# A two-helix minibinder on fructosamine-3-kinase

The starting design was a 64-residue minibinder that laid two helices against a fructosamine-3-kinase from Actinomycetes. All structures and binding effects described here were predicted by computation, and none was measured in a laboratory.

Target sequence: MIPIGSGASGTVYRAELDGRTVAIKERTAPEPNGTWAEAASLIWLGRAAPEVFEWDEDRIVMQYIEPGEPSERAAEELGRALAEIHAQGAPKYGSPPENGPRDAWIGPVPMRNEECDSWAEFHSRLRVEPYVRMAVDRGYLTNEEARVFDREWDVPDEPPSRVHGDLWSGNVHWGRERAWLIDPAAHGGHRESDLAMLELFGCPHLERVRGAYLEVAPFADGWRDRVALHQVFPLLVHTAAFGRSYAGRALAAARS

Starting design: DEEVEEALEELEQSFKDIRKYYKDPKDAYKILSNFLKHERVFYRNKGNKEVLKVIDEFEEKVRS

Binder residues I18, I31, N34 and F35 gathered around the target's F242. On helix 1, S14 and D17 made hydrogen bonds nearby, while helix 2 ran past target W168 and F201 to the G202 loop. Each variant was compared with the parent sequence, the best design up to that point. Substitutions always refer to the binder.

## Helix 2 from target A8 to G202

The first variant combined N34H and F42M. N34 had rested on target A8 and F242, and F42 on target F201. By the model, the variant was far less likely to bind. H34 exchanged target F242 for P108, M42 only grazed target F201 and R249, and I31 also lost target F242. Looser packing on the two phenylalanines may explain the drop.

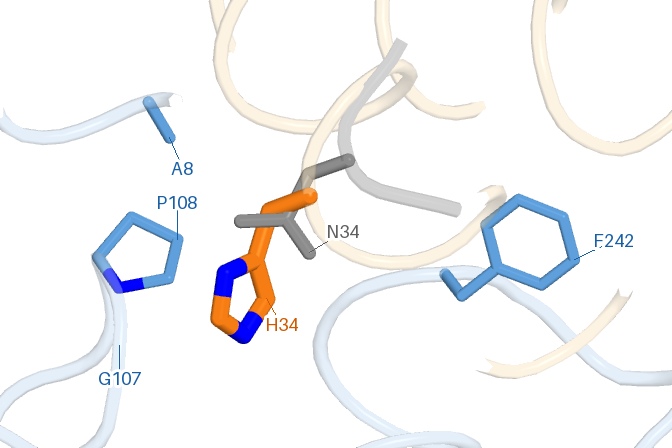
N34H beside target A8, P108 and F242, with the old side chain gray, the new one orange and target residues blue. The close-ups each come from a single predicted structure, whose polar contacts are dashed; the text counts only contacts that most of the models share.

E39S and V41L altered a hydrogen bond to target Y246 and a contact with target W168, respectively. The model rated this pair much less likely to bind. L41 kept target W168 and added S169, but S39 scarcely reached Y246. Serine was probably too short to replace glutamate, though the larger leucine may have contributed.

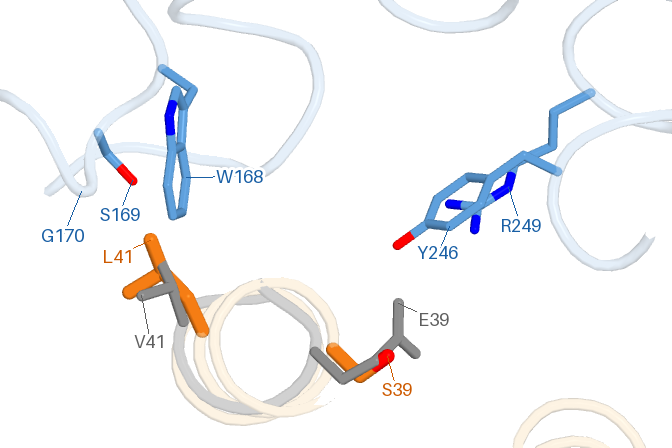
V41L and E39S with target W168, S169, Y246 and R249.

Next came E10Q and N45Q. E10 had lain against target S245, and N45 had hydrogen-bonded to target S169 and the backbone of F201 and G202. Binding became less likely, by the model. Q10 stayed on target S245, whereas Q45 traded its bonds for one to the target's C203 backbone. The extra methylene apparently carried the amide past its original partners.

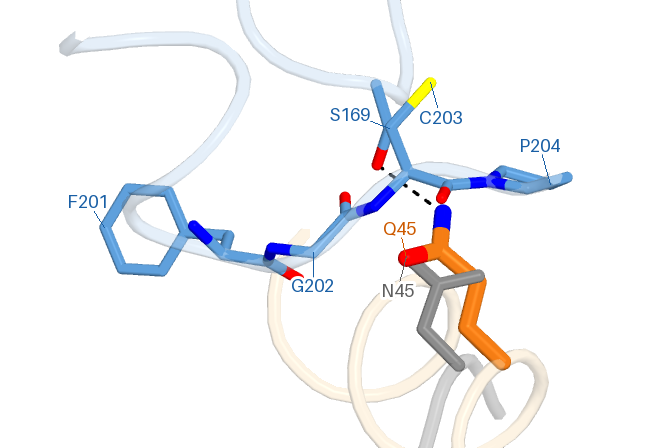
N45Q with target S169 and F201 through P204.

## Helix 1 beside target Y140 and F242

D17L was paired with I31V. D17 had hydrogen-bonded to target Y140 through a backbone group and to the R244 backbone, also touching G243. I31 had covered target P108 and F242. The result was far less likely to bind, and the model found no reliable placement for it. Leucine's side chain cannot accept hydrogen bonds, a plausible cause that no contacts could confirm.

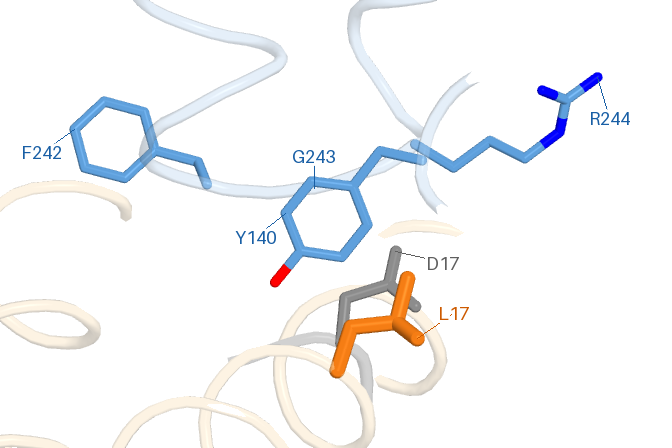
D17L with target Y140, F242, G243 and R244.

Another variant joined D17L to F35M, replacing both that aspartate and a ring lying on target F242 and Y246. It too was much less likely to bind, by the model, and its position on the target was uncertain. The shared substitution cast suspicion on D17L, although it was never tested alone.

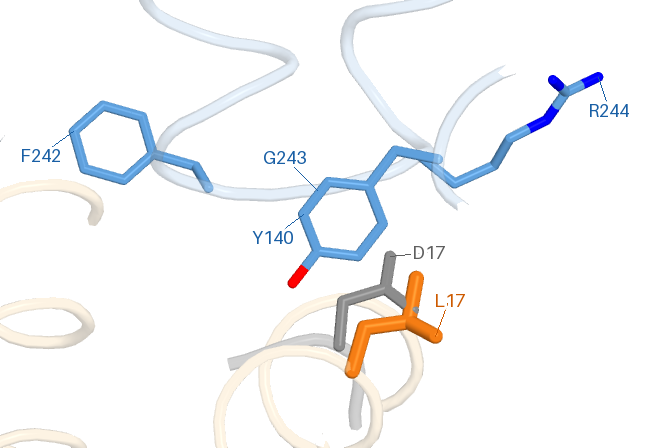
D17L near target Y140 and F242 through R244.

S14Y and F42M changed a serine bonded to target S245 and the F242 backbone, along with the ring on target F201. The model judged binding far less likely and could not dock the variant with confidence. Tyrosine may have been too bulky for a site that held a serine so close to the target's backbone, but F42M was also under suspicion.

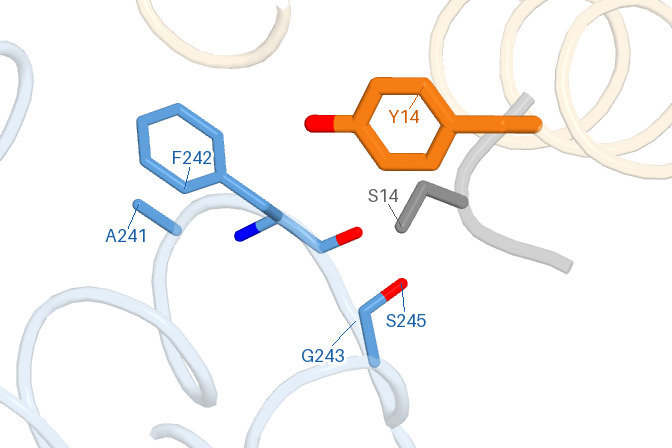
S14Y with target A241, F242, G243 and S245.

## The target's W168 and G202 loops

V41W and F42V enlarged the residue on target W168 and shrank the one on target F201. This variant was less likely to bind, by the model. Both contacts survived and W41 added target G170, but binder H38 lost its hydrogen bond to target H238. Moving the bulk may have shifted the helix slightly.

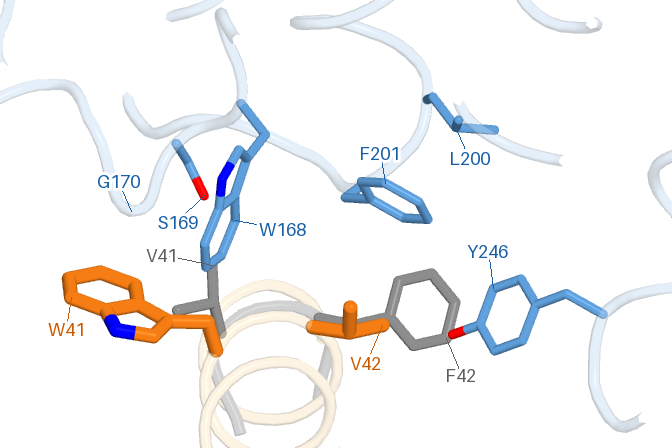
V41W and F42V with target W168, S169, G170, F201 and Y246.

E10W and N45W put tryptophans in place of the contact with target S245 and the bonds to the target's S169 and G202 loops. The model found the variant less likely to bind. W10 bonded to target S245 and touched Y246, but S14 lost its bond to the target's F242 backbone. W45 lay on target G202 through P204 without hydrogen bonds, suggesting that added surface did not replace well-aimed polar groups.

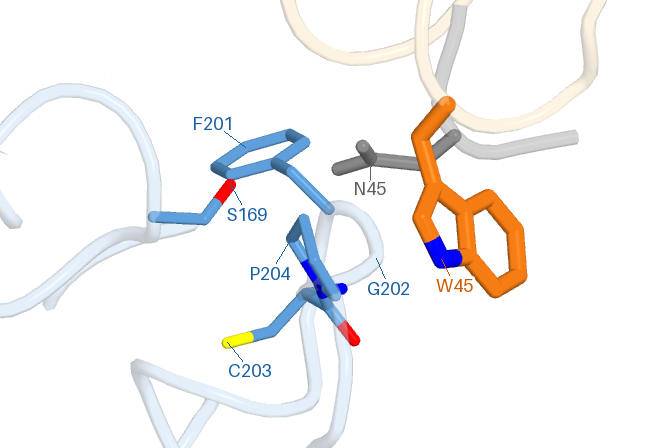
N45W with target S169 and F201 through P204.

## Around target F242 and P108

D27Y and F35Y changed an aspartate with no lasting target contact and the ring on target F242 and Y246. By the model, this variant was more likely to bind, and it became the parent sequence. Y27 reached target P30, and Y35 kept both aromatic partners. Binder Y21 also gained a hydrogen bond to target R138, and binder K30 one to target T28. Extending the interface while preserving its aromatic core may have helped, though neither tyrosine could be credited alone.

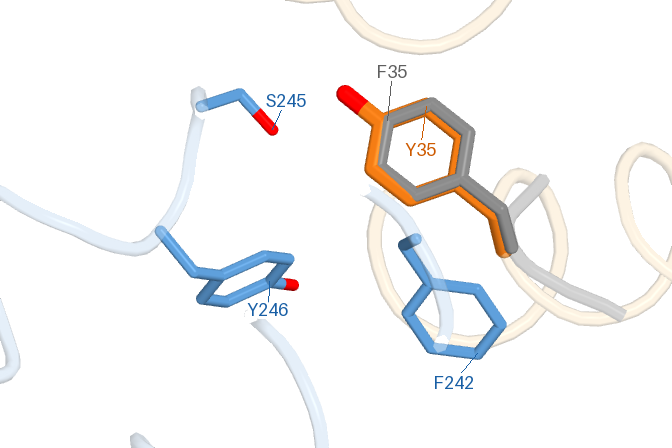
F35Y with target F242, S245 and Y246.

Y22V and N34A trimmed a loop tyrosine that brushed target P108, R138 and A241, and the asparagine on target A8 and F242. Binding was less likely than for the new parent sequence, by the model. V22 made no stable contact, and A34 kept only target F242. The smaller side chains probably left this surface less well covered.

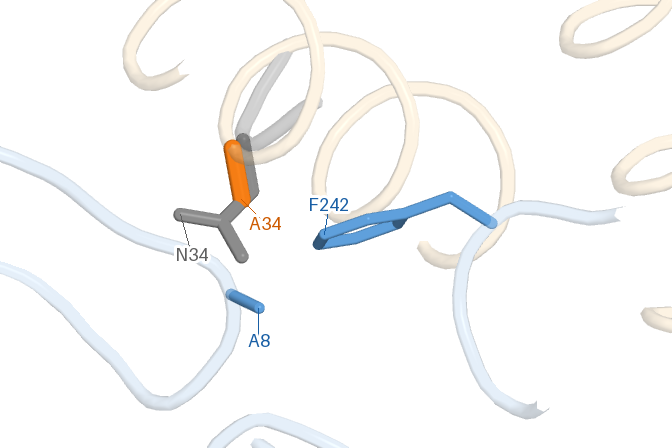
N34A with target A8 and F242.

Y21E replaced the tyrosine bonded to target R138, while I31V shortened the residue on target P108 and F242. The model saw this variant as about equally likely to bind, so the parent sequence was retained. E21 formed a salt bridge with target R138, and V31 kept both partners, so each seemed an adequate substitute. This tolerance of I31V pointed further toward D17L as the cause of their earlier joint loss.

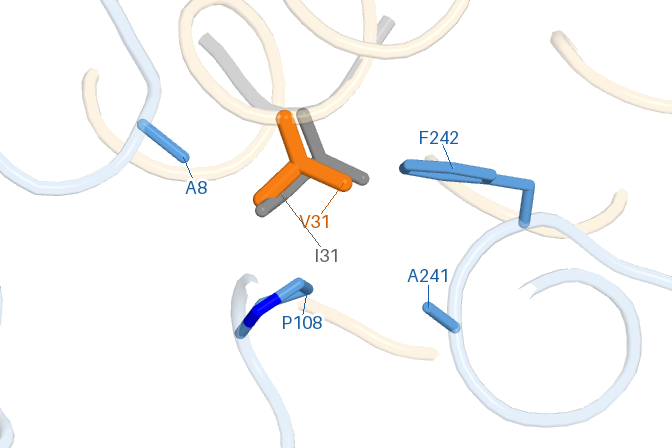
I31V with target A8, P108, A241 and F242.

Y27F removed the hydroxyl from the ring on target P30, and I31Y enlarged the residue between target P108 and F242. The pair was far less likely to bind, by the model. F27 barely met target P30. Y31 bonded to the target's P108 backbone but left F242, as did binder H38. Position 31 had accepted valine, so the tyrosine may have been too large.

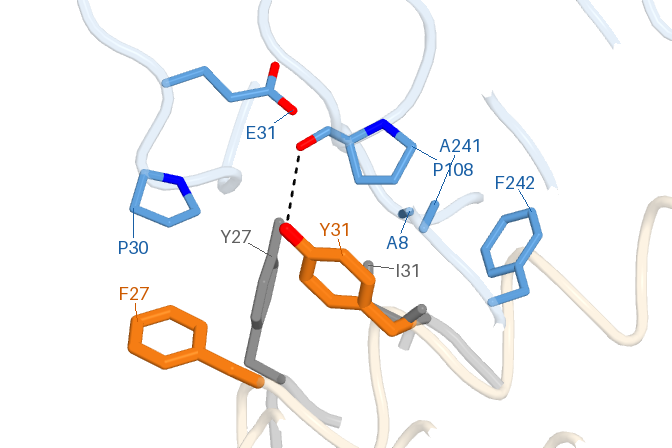
I31Y and Y27F with target A8, P30, E31, P108, A241 and F242.

Y35N and N45Y replaced the ring on target F242 and Y246 and the amide bonded to the target's F201 and G202 backbone. The model rated the variant less likely to bind. N35 still touched target F242 and bonded to Y246, but binder N34 and H38 lost target F242. Y45 merely rested on target G202. Thinner core packing and missing backbone bonds were both plausible costs.

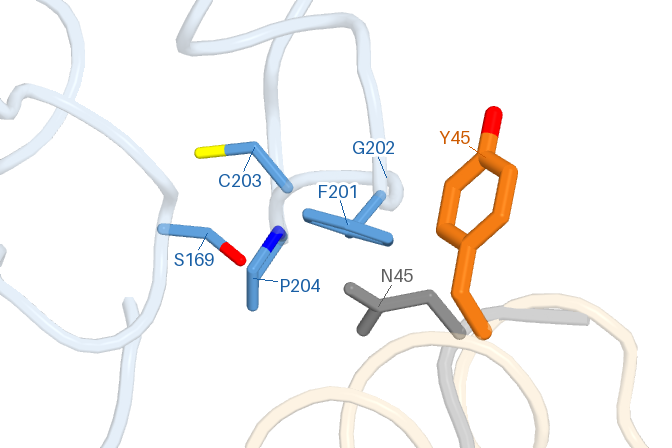
N45Y with target S169 and F201 through P204.

## The rim of the interface

D17E lengthened the acid beside target Y140, G243 and R244, and K37S shortened the lysine lying on target W168. Binding became much less likely, by the model. E17 kept its hydrogen bonds but lost target G243, while S37 hardly touched target W168. Lysine's long carbon chain may have been useful cover for the indole ring, or position 17 may have needed aspartate's exact length.

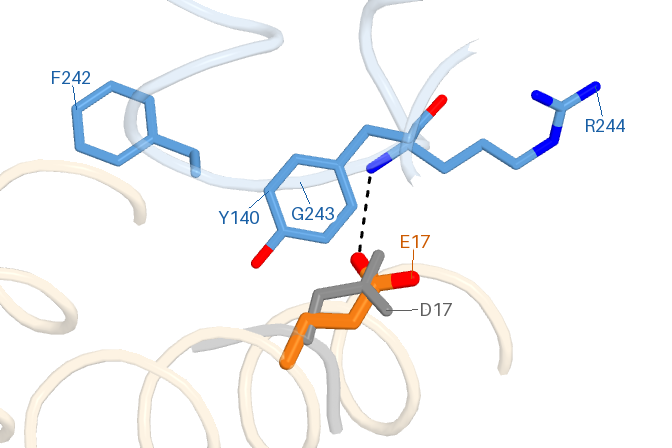
D17E with target Y140, F242, G243 and R244.

Y27F was then combined with V41W, altering the contacts with target P30 and W168. By the model, this variant was far less likely to bind. F27 stayed on target P30, and W41 spread over target W168, S169, G170 and P204. The contacts did not explain the loss, although every variant enlarging V41 had fared poorly.

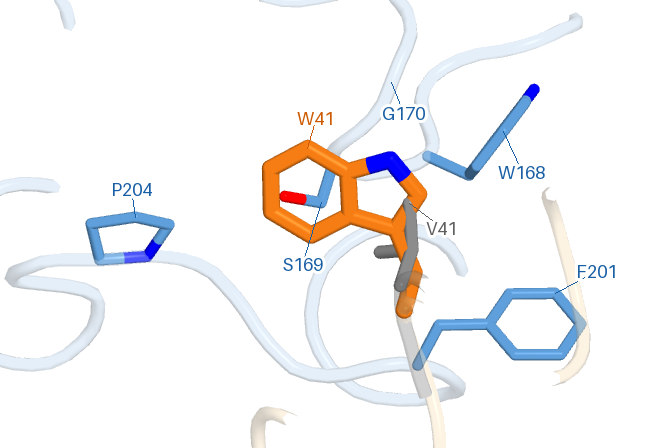
V41W with target W168, S169, G170, F201 and P204.

E10N and Y27E changed the residues touching target S245 and P30. The model found binding about as likely as before, and the parent sequence stayed. N10 kept target S245, E27 had no persistent contact, and binder Q13 gained target R244. Neither the charge at position 10 nor the ring at 27 appeared essential, which left the role of Y27F unclear.

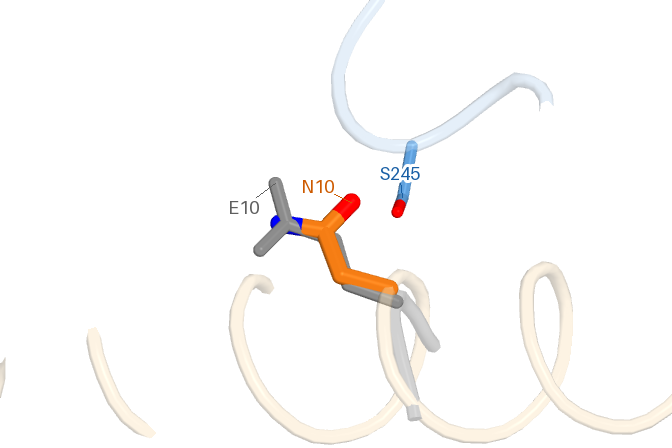
E10N with target S245.

K30I and N34Y replaced the lysine bonded to target T28 and the asparagine on target A8 and F242. This variant was more likely to bind, by the model, and became the parent sequence. I30 settled on target A8, while Y34 kept both old partners and added target G7, G107 and P108. Unlike histidine or alanine, tyrosine spanned these loops and F242 together. Broader nonpolar packing probably helped, though the two substitutions were not separated.

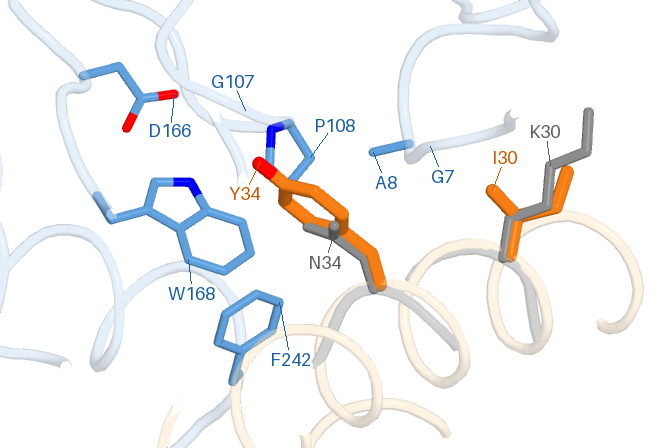
N34Y and K30I with target G7, A8, G107, P108, D166, W168 and F242.

## What the target wanted from a binder

The best design carried D27Y, K30I, N34Y and F35Y. By the model, it was more likely to bind than the starting design, and its interface was predicted with confidence.

Final design: DEEVEEALEELEQSFKDIRKYYKDPKYAYIILSYYLKHERVFYRNKGNKEVLKVIDEFEEKVRS

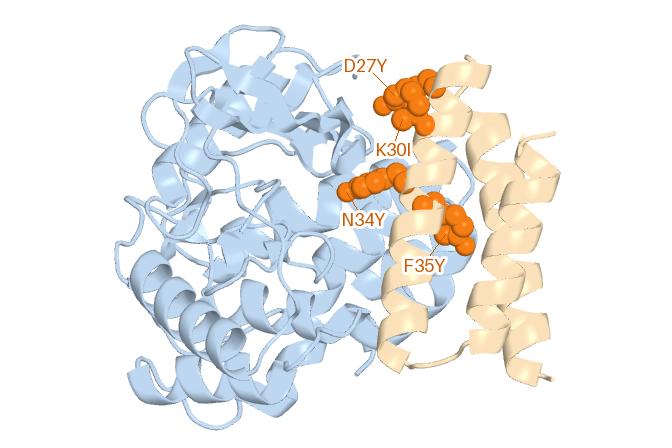
The final complex, with the target pale blue, the binder pale orange and side chains differing from the start as orange spheres.

The predictions favored enclosing target F242 with binder I18 and H38, a modest branched side chain at 31, and aromatic rings at 34 and 35. Tyrosine at 34, together with isoleucine at 30, extended that packing over the target's A8 and P108 loops. Further along helix 2, the preferred designs kept K37 and a compact V41 on target W168, E39 bonded to target Y246, and F42 on target F201.

They also favored short polar side chains against the target's backbone: S14, D17 and N45. Binder positions 10, 21 and 27 accepted some polar alternatives. Because substitutions came in pairs, these preferences remained inferences. The predictions argued against enlarging the short polar anchors, putting bulk at 31 or 41, and stripping cover from the target's aromatic rings.